Designing an antibody Fv against a Catenovulum DUF1904 domain-containing protein

Target sequence: MPHLRLYAVSEAVAETLSETLLPELAQLTQSPLEDYNIQLIQSQFYQAGQKSQGNPQVEVLWFERALHIQNKCAKAITNALLPYYENTDIQVAFTVIGHKQYYINGEHF

Starting Fv: VH: EVQLQQSGAELVRPGASVKLSCTASGFTFTDYPMHWVKQRPEQGLEWIGRIYPKLGTTRYAPKFQDKATITADTSSNTAYLQLSSLTSEDTAVYYCTRGGPPNLLSLGYWGQGTTLTVSS VL: DIQMTQTTSSLSASLGDRVTISCRASQDIGGGLNWYQQKPDGTVKLLIYYANKLQSGVPSRFSGSGSGTDYSLTISNLEQEDIATYFCQQDDKFPFTFGGGTKLEIK

In silico complex, binder last:
């Protein structure tokens, strides 16, 4: 953990970000790179009764960080997606998980 | 100015190996992926693979997984394509390309190409 | 692998014409479609990226369109320098794959 869930992003972009964005985030949070992964979520969007393409969306599931670190991560994520999705609103949300709510092989942190 | 200068034409025998080079200038080499593309007149363009020089990570098309090895030397700003166990099927023009701008996936800049001829 | 098909392998047109070159993907590629020009001397340039974005330095008579599986390159007001082979390529999913090319000749 952290887990980055990507919506409305191509497979090639997701793979590229795993090699470019994840190292930057690991450095910003001073965390091991191997703690980071990308989960590409296939999804369909709807708006006003119609199918829509949706905007690129990133949900970061992580242990809480100081707000200034979170802001740097949000900016890094946004800047990494902009070259691929120039005319869209890039959305980033953080979901904080407590240590006692995250289990690996049946053990929490 | 972005420039990709490829090594000269090669004439090699079947069964040999060859290493083609692509020297980059005019940009920060480690910030961009370097790709290789094969062209035969009747087969069109085929993407071989790419390397991200900063991490040294590679991705290959399945067809080339056991044929090609892509490396990079960040001290000389040079990407390499090594082709092994050469056959007549490897006779082609090989292009190096740099990903981006505007994004890292489009092949924005191309070298002049290197002609490889595999002949008995 | 995603197959890219350009059904027209060769196309003849006159100077000043408007020409449309088609490209079809074997699955939805979400606009991850690029167009390249290869001149007779082998020189290759990126023309269009992300289906319809014009690369810097490319004349505005080139335009791209399409979505899903069906894409087109349009050249308006055809010029002598446009003699080339045009390739589409998808970058939605690795491995990248190219169409077979459309050779444009001027009558």
């Amino acid at each position: 953990m952290p887990h980055l869930r990507l919506y409305a992003v191509s497979e090639a972009v997701a793979e590229t970000l795993s090699e470019t964005l994840l190292p930057e985030l690991a450095q910003l949070t001073q965390s091991p790179l191997e703690d980071y992964n990308i989960q590409l979520i296939q999804s369909q969007f709807y708006q006003a009764g119609q199918k829509s393409q949706g905007n690129p969306q990133v949900e970061v599931l992580w242990f809480e960080r100081a707000l200034h670190i979170q802001n740097k991560c949000a900016k890094a994520i946004t800047n990494a997606l902009l070259p691929y999705y120039e005319n869209t609103d890039i959305q980033v949300a953080f979901t904080v998980i407590g240590h006692k709510q995250y289990y690996i092989n049946g053990e929490h942190f | 100015e972005v420039q990709l200068q490829q090594s000269g034409a090669e004439l090699v025998r079947p069964g040999a190996s060859v290493k083609l080079s692509c020297t980059a200038s005019g940009f920060t080499f480690t910030d961009y992926p370097m790709h290789w593309v094969k062209q035969r007149p009747e087969q069109g363009l085929e993407w071989i693979g790419r390397i991200y020089p900063k991490l040294g990570t590679t991705r290959y098309a399945p067809k080339f997984q056991d044929k090609a090895t892509i490396t990079a030397d960040t001290s000389s700003n040079t990407a390499y394509l090594q082709l092994s166990s050469l056959t007549s099927e490897d006779t082609a023009v090989y292009y190096c390309t740099r990903g981006g701008p505007p994004n890292l996936l489009s092949l924005g800049y191309w070298g002049q190409g290197t002609t490889l001829t595999v002949s008995s | 692998d995603i197959q890219m098909t350009q059904t027209t392998s060769s196309l003849s047109a006159s100077l000043g014409d408007r020409v449309t070159i088609s490209c079809r993907a074997s699955q939805d590629i979400g606009g991850g479609l690029n167009w390249y020009q290869q001149k007779p001397d082998g020189t290759v340039k990126l023309l269009i990226y992300y289906a319809n974005k014009l690369q810097s330095g490319v004349p505005s008579r080139f335009s791209g369109s399409g979505s899903g599986t069906d894409y087109s390159l349009t050249i308006s007001n055809l010029e002598q320098e446009d003699i080339a082979t045009y390739f589409c390529q998808q970058d939605d999913k690795f491995p990248f794959t190219f169409g077979g090319g459309t050779k444009l000749e001027i009558k």

The site is largely helical. It combines the target's acidic E11, E15 and E19 with uncharged A12, V13, T16 and T20, and a neighbouring stretch from P83 to E86. Binder residues are marked VH or VL and numbered sequentially along each chain; all others are the target's.

Every structure and outcome here is a computer prediction, not a measurement. Each design modifies the running best, initially the starting Fv, and its changes are kept only if it fares better.

1. Does changing L to P at both VH positions 55 and 105 gain or lose affinity? It loses a great deal of predicted affinity. VH L55 rests against E19, and VH L105 against A12, V13 and Y84, but the variant cannot be placed reliably. Proline shortens the side chain's reach and restricts the backbone, which could disturb either loop.

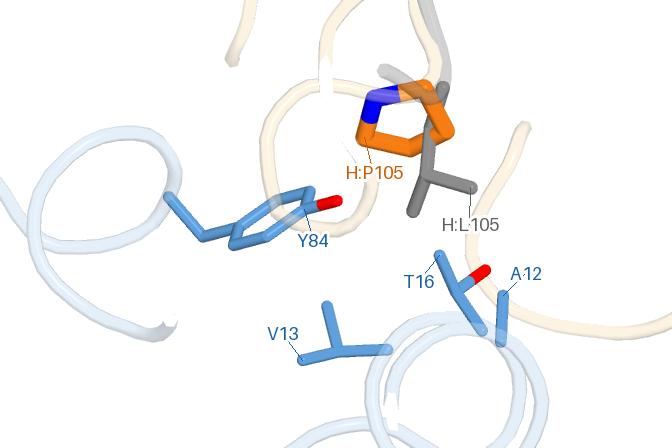
VH L to P at position 105, laid onto the earlier pose near A12, V13, T16 and Y84, with the old side chain gray, the new one orange and target residues blue. In every panel, a dashed line is a polar contact in that particular model; the text follows the consensus of the predictions, so the two can differ.

2. Does F to R at VL position 94 hurt binding? Yes, predicted binding suffers badly. The original CDR-L3 ring lies against A12 and E15, while arginine yields no dependable pose. A positive charge might seem suited to E15, but apparently cannot replace the flat nonpolar surface.

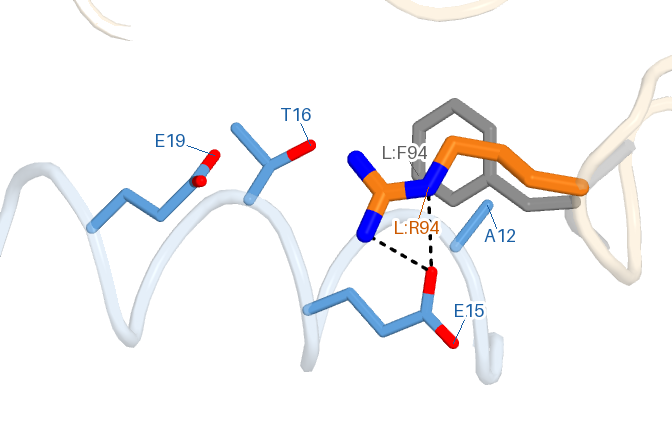
VL F to R at position 94, with A12, E15, T16 and E19.

3. How does F to L at VL position 94 alter the interaction? The modelled interaction is greatly diminished, and no convincing complex forms. Leucine is nonpolar too, so the fit against A12 and E15 probably depends on shape as well as hydrophobicity.

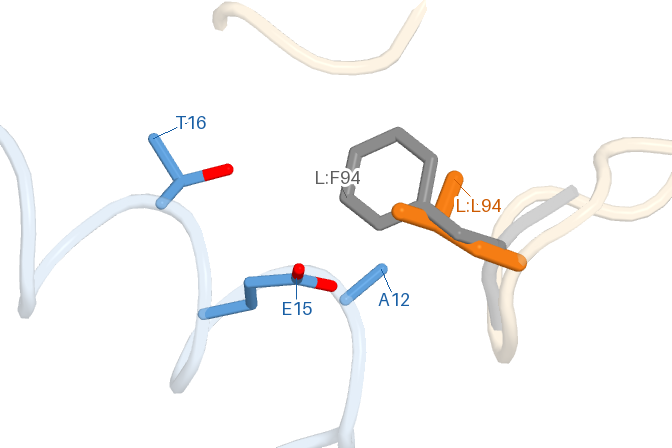
VL F to L at position 94, with A12, E15 and T16.

4. Does G to K at VL position 31 make a stronger binder? Yes, it is predicted to be stronger and becomes the running best. Neither residue at this CDR-L1 position touches the target consistently, so contacts do not explain the gain. Distant attraction to the acidic site is one possibility.

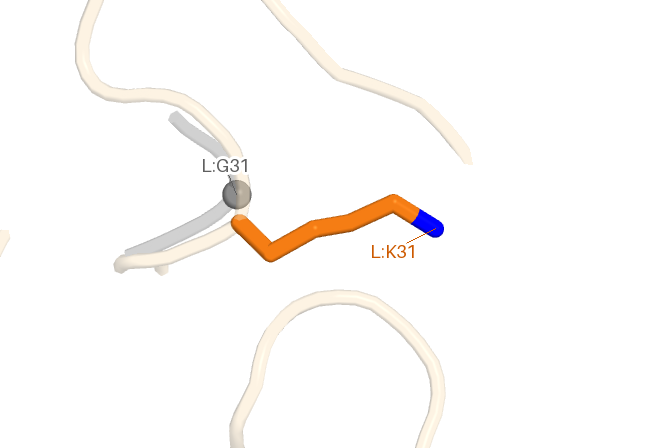
VL G to K at position 31, with no target residue close enough to draw.

5. Are P to F at VH position 33 and G to S at VL position 30 together enhancing, reducing or neutral? They strongly enhance predicted affinity, and both are kept. Neither original residue has a steady contact. Now VH F33 covers T16, E19 and T20, VL S30 grazes Q53, and VH R50 gains a hydrogen bond to T16. The ring plausibly fills space beside the helix, though neither change is tested alone.

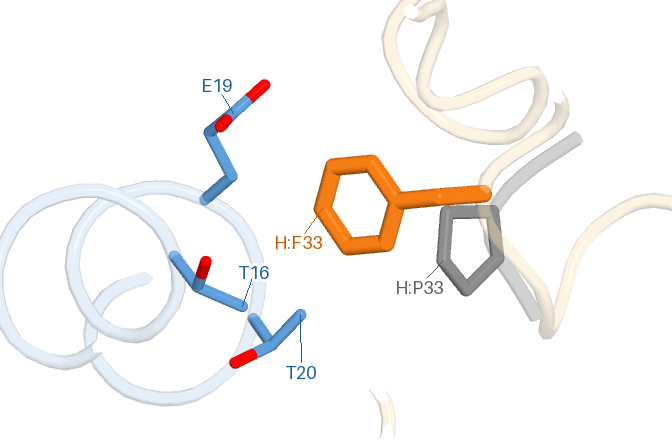
VH P to F at position 33, with T16, E19 and T20.

6. With T to K at VH position 57 and K to M at VL position 93, is the Fv predicted to bind more strongly? No, it appears to bind far more weakly, with no trustworthy pose. VH T57 donates a hydrogen bond to E19 that long lysine may not reproduce, and uncharged methionine cannot replace VL K93's salt bridge to E11. Either loss could matter.

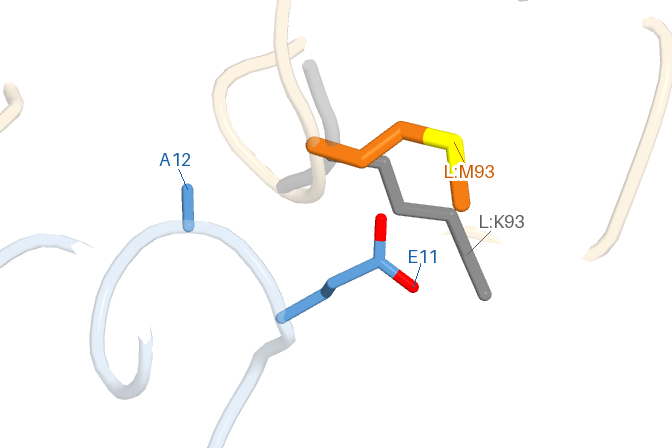
VL K to M at position 93, with E11 and A12.

7. Is affinity gained or lost with L to F at VH position 105 and D to E at VL position 91? Much predicted affinity is lost. VH F105 still meets A12, V13 and Y84, VL E91 still skims S10 and A12, and VH L104 gains a backbone hydrogen bond with P83. However, VH F33 leaves E19 and T20, and VH R50 loses its bond to T16. The larger side chains may shift the Fv.

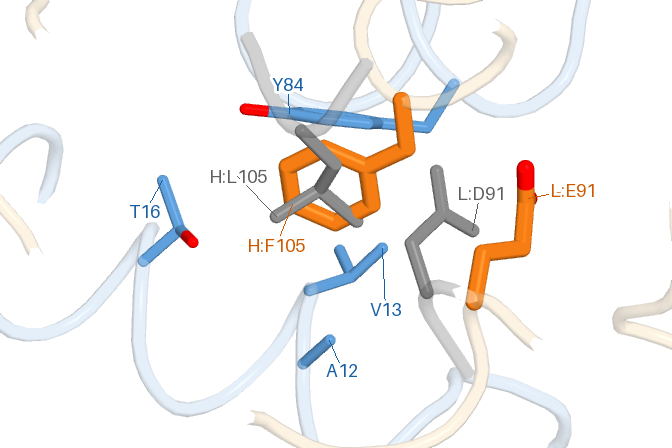
VH L to F at position 105 and VL D to E at position 91, with A12, V13, T16 and Y84.

8. Does F to N at VL position 94 hurt binding? Yes, predicted binding falls. Asparagine trades the ring's contact with A12 and E15 for a hydrogen bond to E15. Contacts appear elsewhere, including VH P102 with P83, but VH F33 again loses E19 and T20, and VH R50 loses T16. The ring may help seat the whole interface.

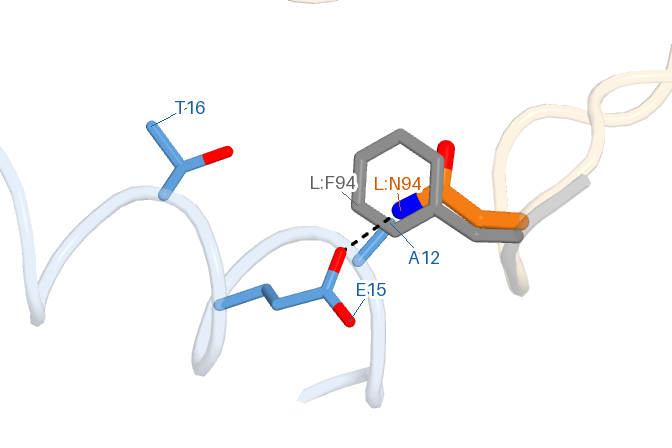
VL F to N at position 94, with A12, E15 and T16.

9. How do L to T at VH position 105 and K to R at VL position 93 alter the interaction? The computed interaction is diminished. Smaller threonine keeps A12 but no longer reaches V13 or Y84. Arginine stays against E11 without the salt bridge, despite retaining the charge. New contacts, such as VL F96 with A12, apparently do not compensate.

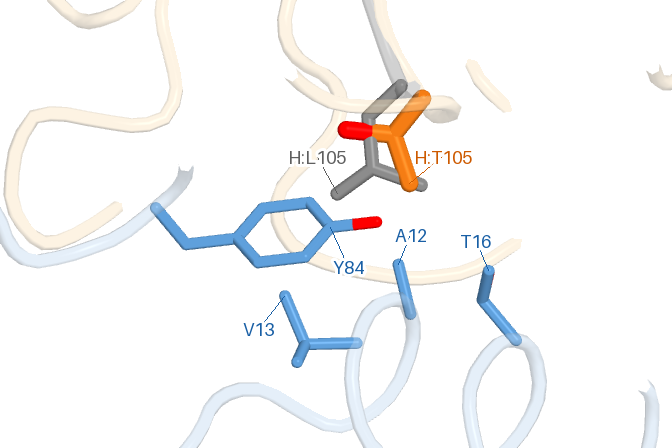
VH L to T at position 105, with A12, V13, T16 and Y84.

10. Do L to Y at VH position 105 and F to L at VL position 94 make a stronger binder? No, it is predicted to be far weaker and has no reliable placement. Both original residues touch A12. Tyrosine might crowd leucine's space by V13 and Y84, but design 3 suggests the VL change alone could account for the drop.

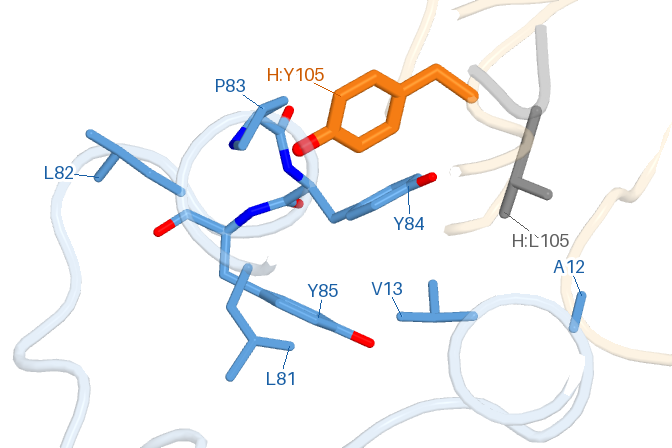
VH L to Y at position 105, laid onto the earlier pose near A12, V13 and L81 through Y85.

11. Are T to S at VH position 57 and F to Y at VL position 94 together enhancing, reducing or neutral? They reduce predicted affinity. Serine keeps the hydrogen bond to E19, and tyrosine still meets A12 and E15. VH L104 gains a backbone hydrogen bond to Y84, yet VH F33 loses E19 and T20, and VH R50 loses T16. Even conservative changes seem able to unsettle distant contacts.

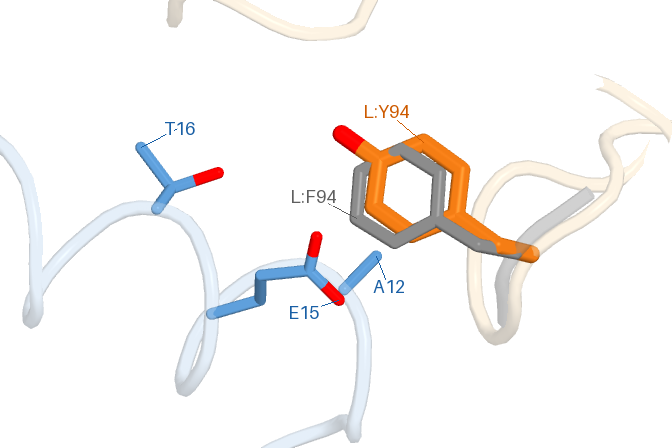
VL F to Y at position 94, with A12, E15 and T16.

12. With N to P at VH position 103 and K to R at VL position 93, is stronger binding predicted? No, it appears weaker. VH N103 touches Y84, whereas proline also reaches L17, A80 and P83 and adds a backbone hydrogen bond to Y84. As in design 9, VL R93 lacks the salt bridge to E11, which may outweigh the broader contact.

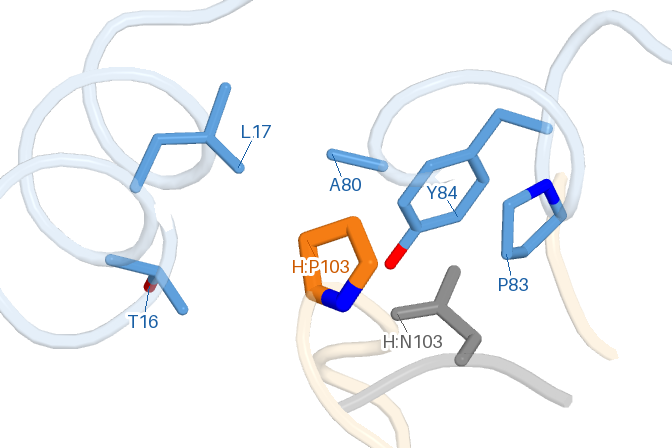
VH N to P at position 103, with the old binder laid onto the new pose near T16, L17, A80, P83 and Y84.

13. Is affinity gained or lost with G to F at VL position 32 and D to N at VL position 91? Predicted affinity is gained, and this becomes the running best. Where glycine has no steady contact, VL F32 settles against S10, V13 and Y85. VL N91 brushes only A12, no longer S10, and VH L104 gains contact with T16. Both added nonpolar coverage and one less negative charge near an acidic site could help.

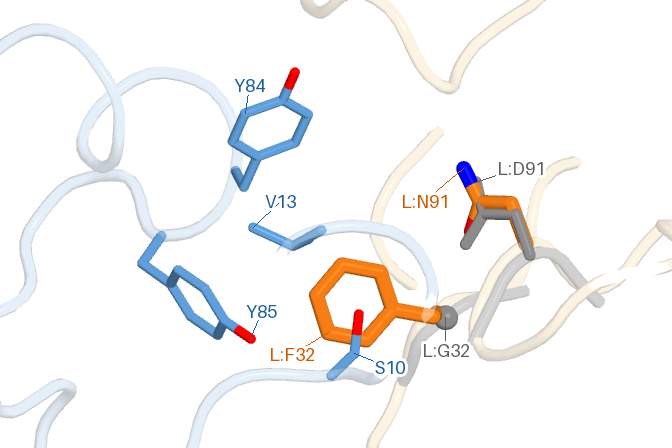
VL G to F at position 32 and D to N at position 91, with S10, V13, Y84 and Y85.

14. Do L to R at VH position 55 and R to Y at VH position 59 hurt binding? Yes, predicted binding drops sharply. VH R55 meets P23 instead of E19, and uncharged VH Y59 touches E15 without the former salt bridge. VH F33 also loses E19 and T20, and VH R50 loses T16. Moving the positive charge within CDR-H2 seems to loosen its hold on the helix.

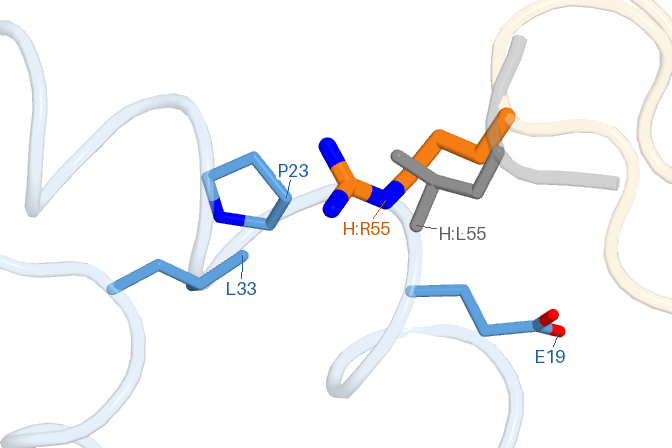
VH L to R at position 55, with E19, P23 and L33.

15. How do L to D at VH position 105 and N to G at VL position 91 alter the interaction? The modelled interaction is greatly diminished, leaving the pose uncertain. Aspartate would put a charge where leucine meets the largely nonpolar A12, V13 and Y84. Glycine gives up only a faint touch on A12, but may loosen CDR-L3.

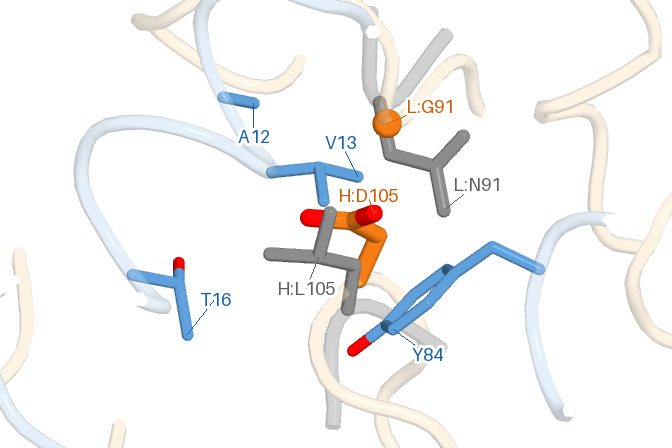
VH L to D at position 105 and VL N to G at position 91, with A12, V13, T16 and Y84.

16. Do L to F at VH position 105 and F to W at VL position 94 make a stronger binder? No, it is predicted to be much weaker, and no credible complex emerges. Both changes enlarge side chains that already touch A12, so crowding is plausible.

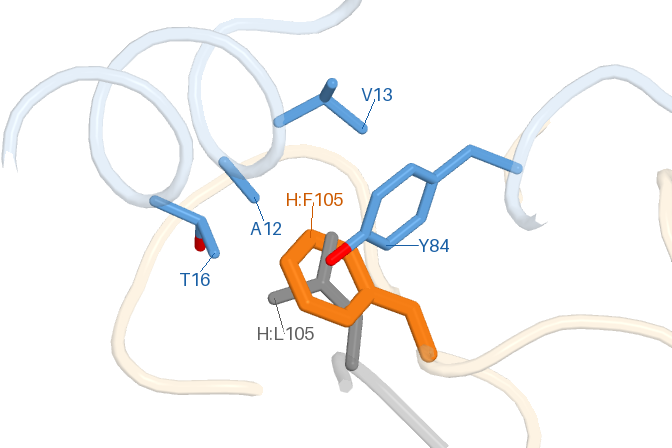
VH L to F at position 105, with A12, V13, T16 and Y84.

17. Are L to F at VH position 104 and L to D at VH position 105 together enhancing, reducing or neutral? They greatly reduce predicted affinity and leave no settled pose. Phenylalanine adds bulk where VH L104 meets T16, and aspartate again brings charge to the patch around V13, as in design 15. Their effects cannot be separated.

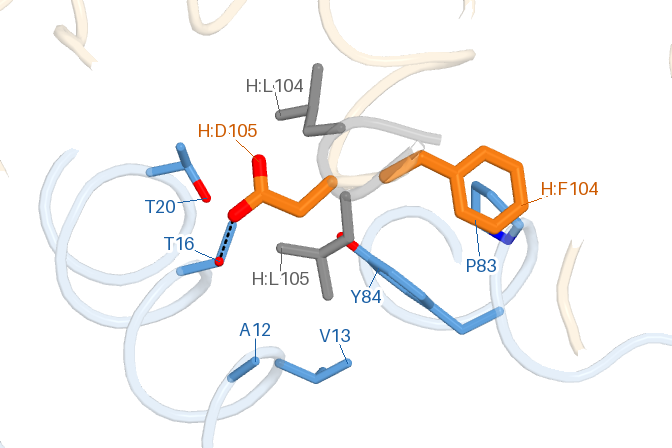
VH L to F at position 104 and L to D at position 105, with A12, V13, T16, T20, P83 and Y84.

Design 13 is the best overall, with a confidently modelled interface and far better predicted binding than the start. It carries VH F33 and VL S30, K31, F32 and N91.

Final Fv: VH: EVQLQQSGAELVRPGASVKLSCTASGFTFTDYFMHWVKQRPEQGLEWIGRIYPKLGTTRYAPKFQDKATITADTSSNTAYLQLSSLTSEDTAVYYCTRGGPPNLLSLGYWGQGTTLTVSS VL: DIQMTQTTSSLSASLGDRVTISCRASQDISKFLNWYQQKPDGTVKLLIYYANKLQSGVPSRFSGSGSGTDYSLTISNLEQEDIATYFCQQNDKFPFTFGGGTKLEIK

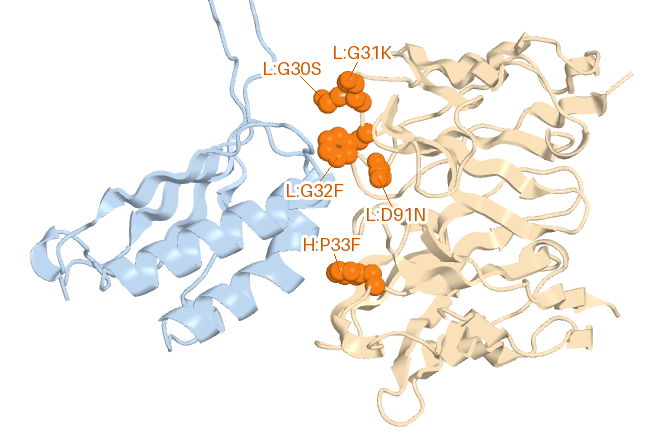
The final complex, with the target pale blue, the binder pale orange and side chains that differ from the start as orange spheres.

What does this target want? The predictions favor positive partners for its glutamates: VL K93 for E11, VH R59 for E15 and VH R50 for E19. VH T57 adds a hydroxyl for E19, and VH Y52 and L55 lie against that glutamate too. At the other edge, VL Y49 hydrogen-bonds to E86.

They also favor closely fitted nonpolar side chains: phenylalanine at VL position 94 over A12 and E15, and leucine at VH position 105 against A12, V13 and Y84. Every design replacing either fares worse, although VH L105 is never changed alone. The favored designs add phenylalanines at VH position 33 and VL position 32, each alongside another change, where the original residues make no steady contact.

The predictions argue against charge or extra bulk near A12 and V13, and against giving up a salt bridge, even by swapping lysine for arginine. New contacts do not pay off in any design where VH F33 slips from E19 and T20 and VH R50 loses T16.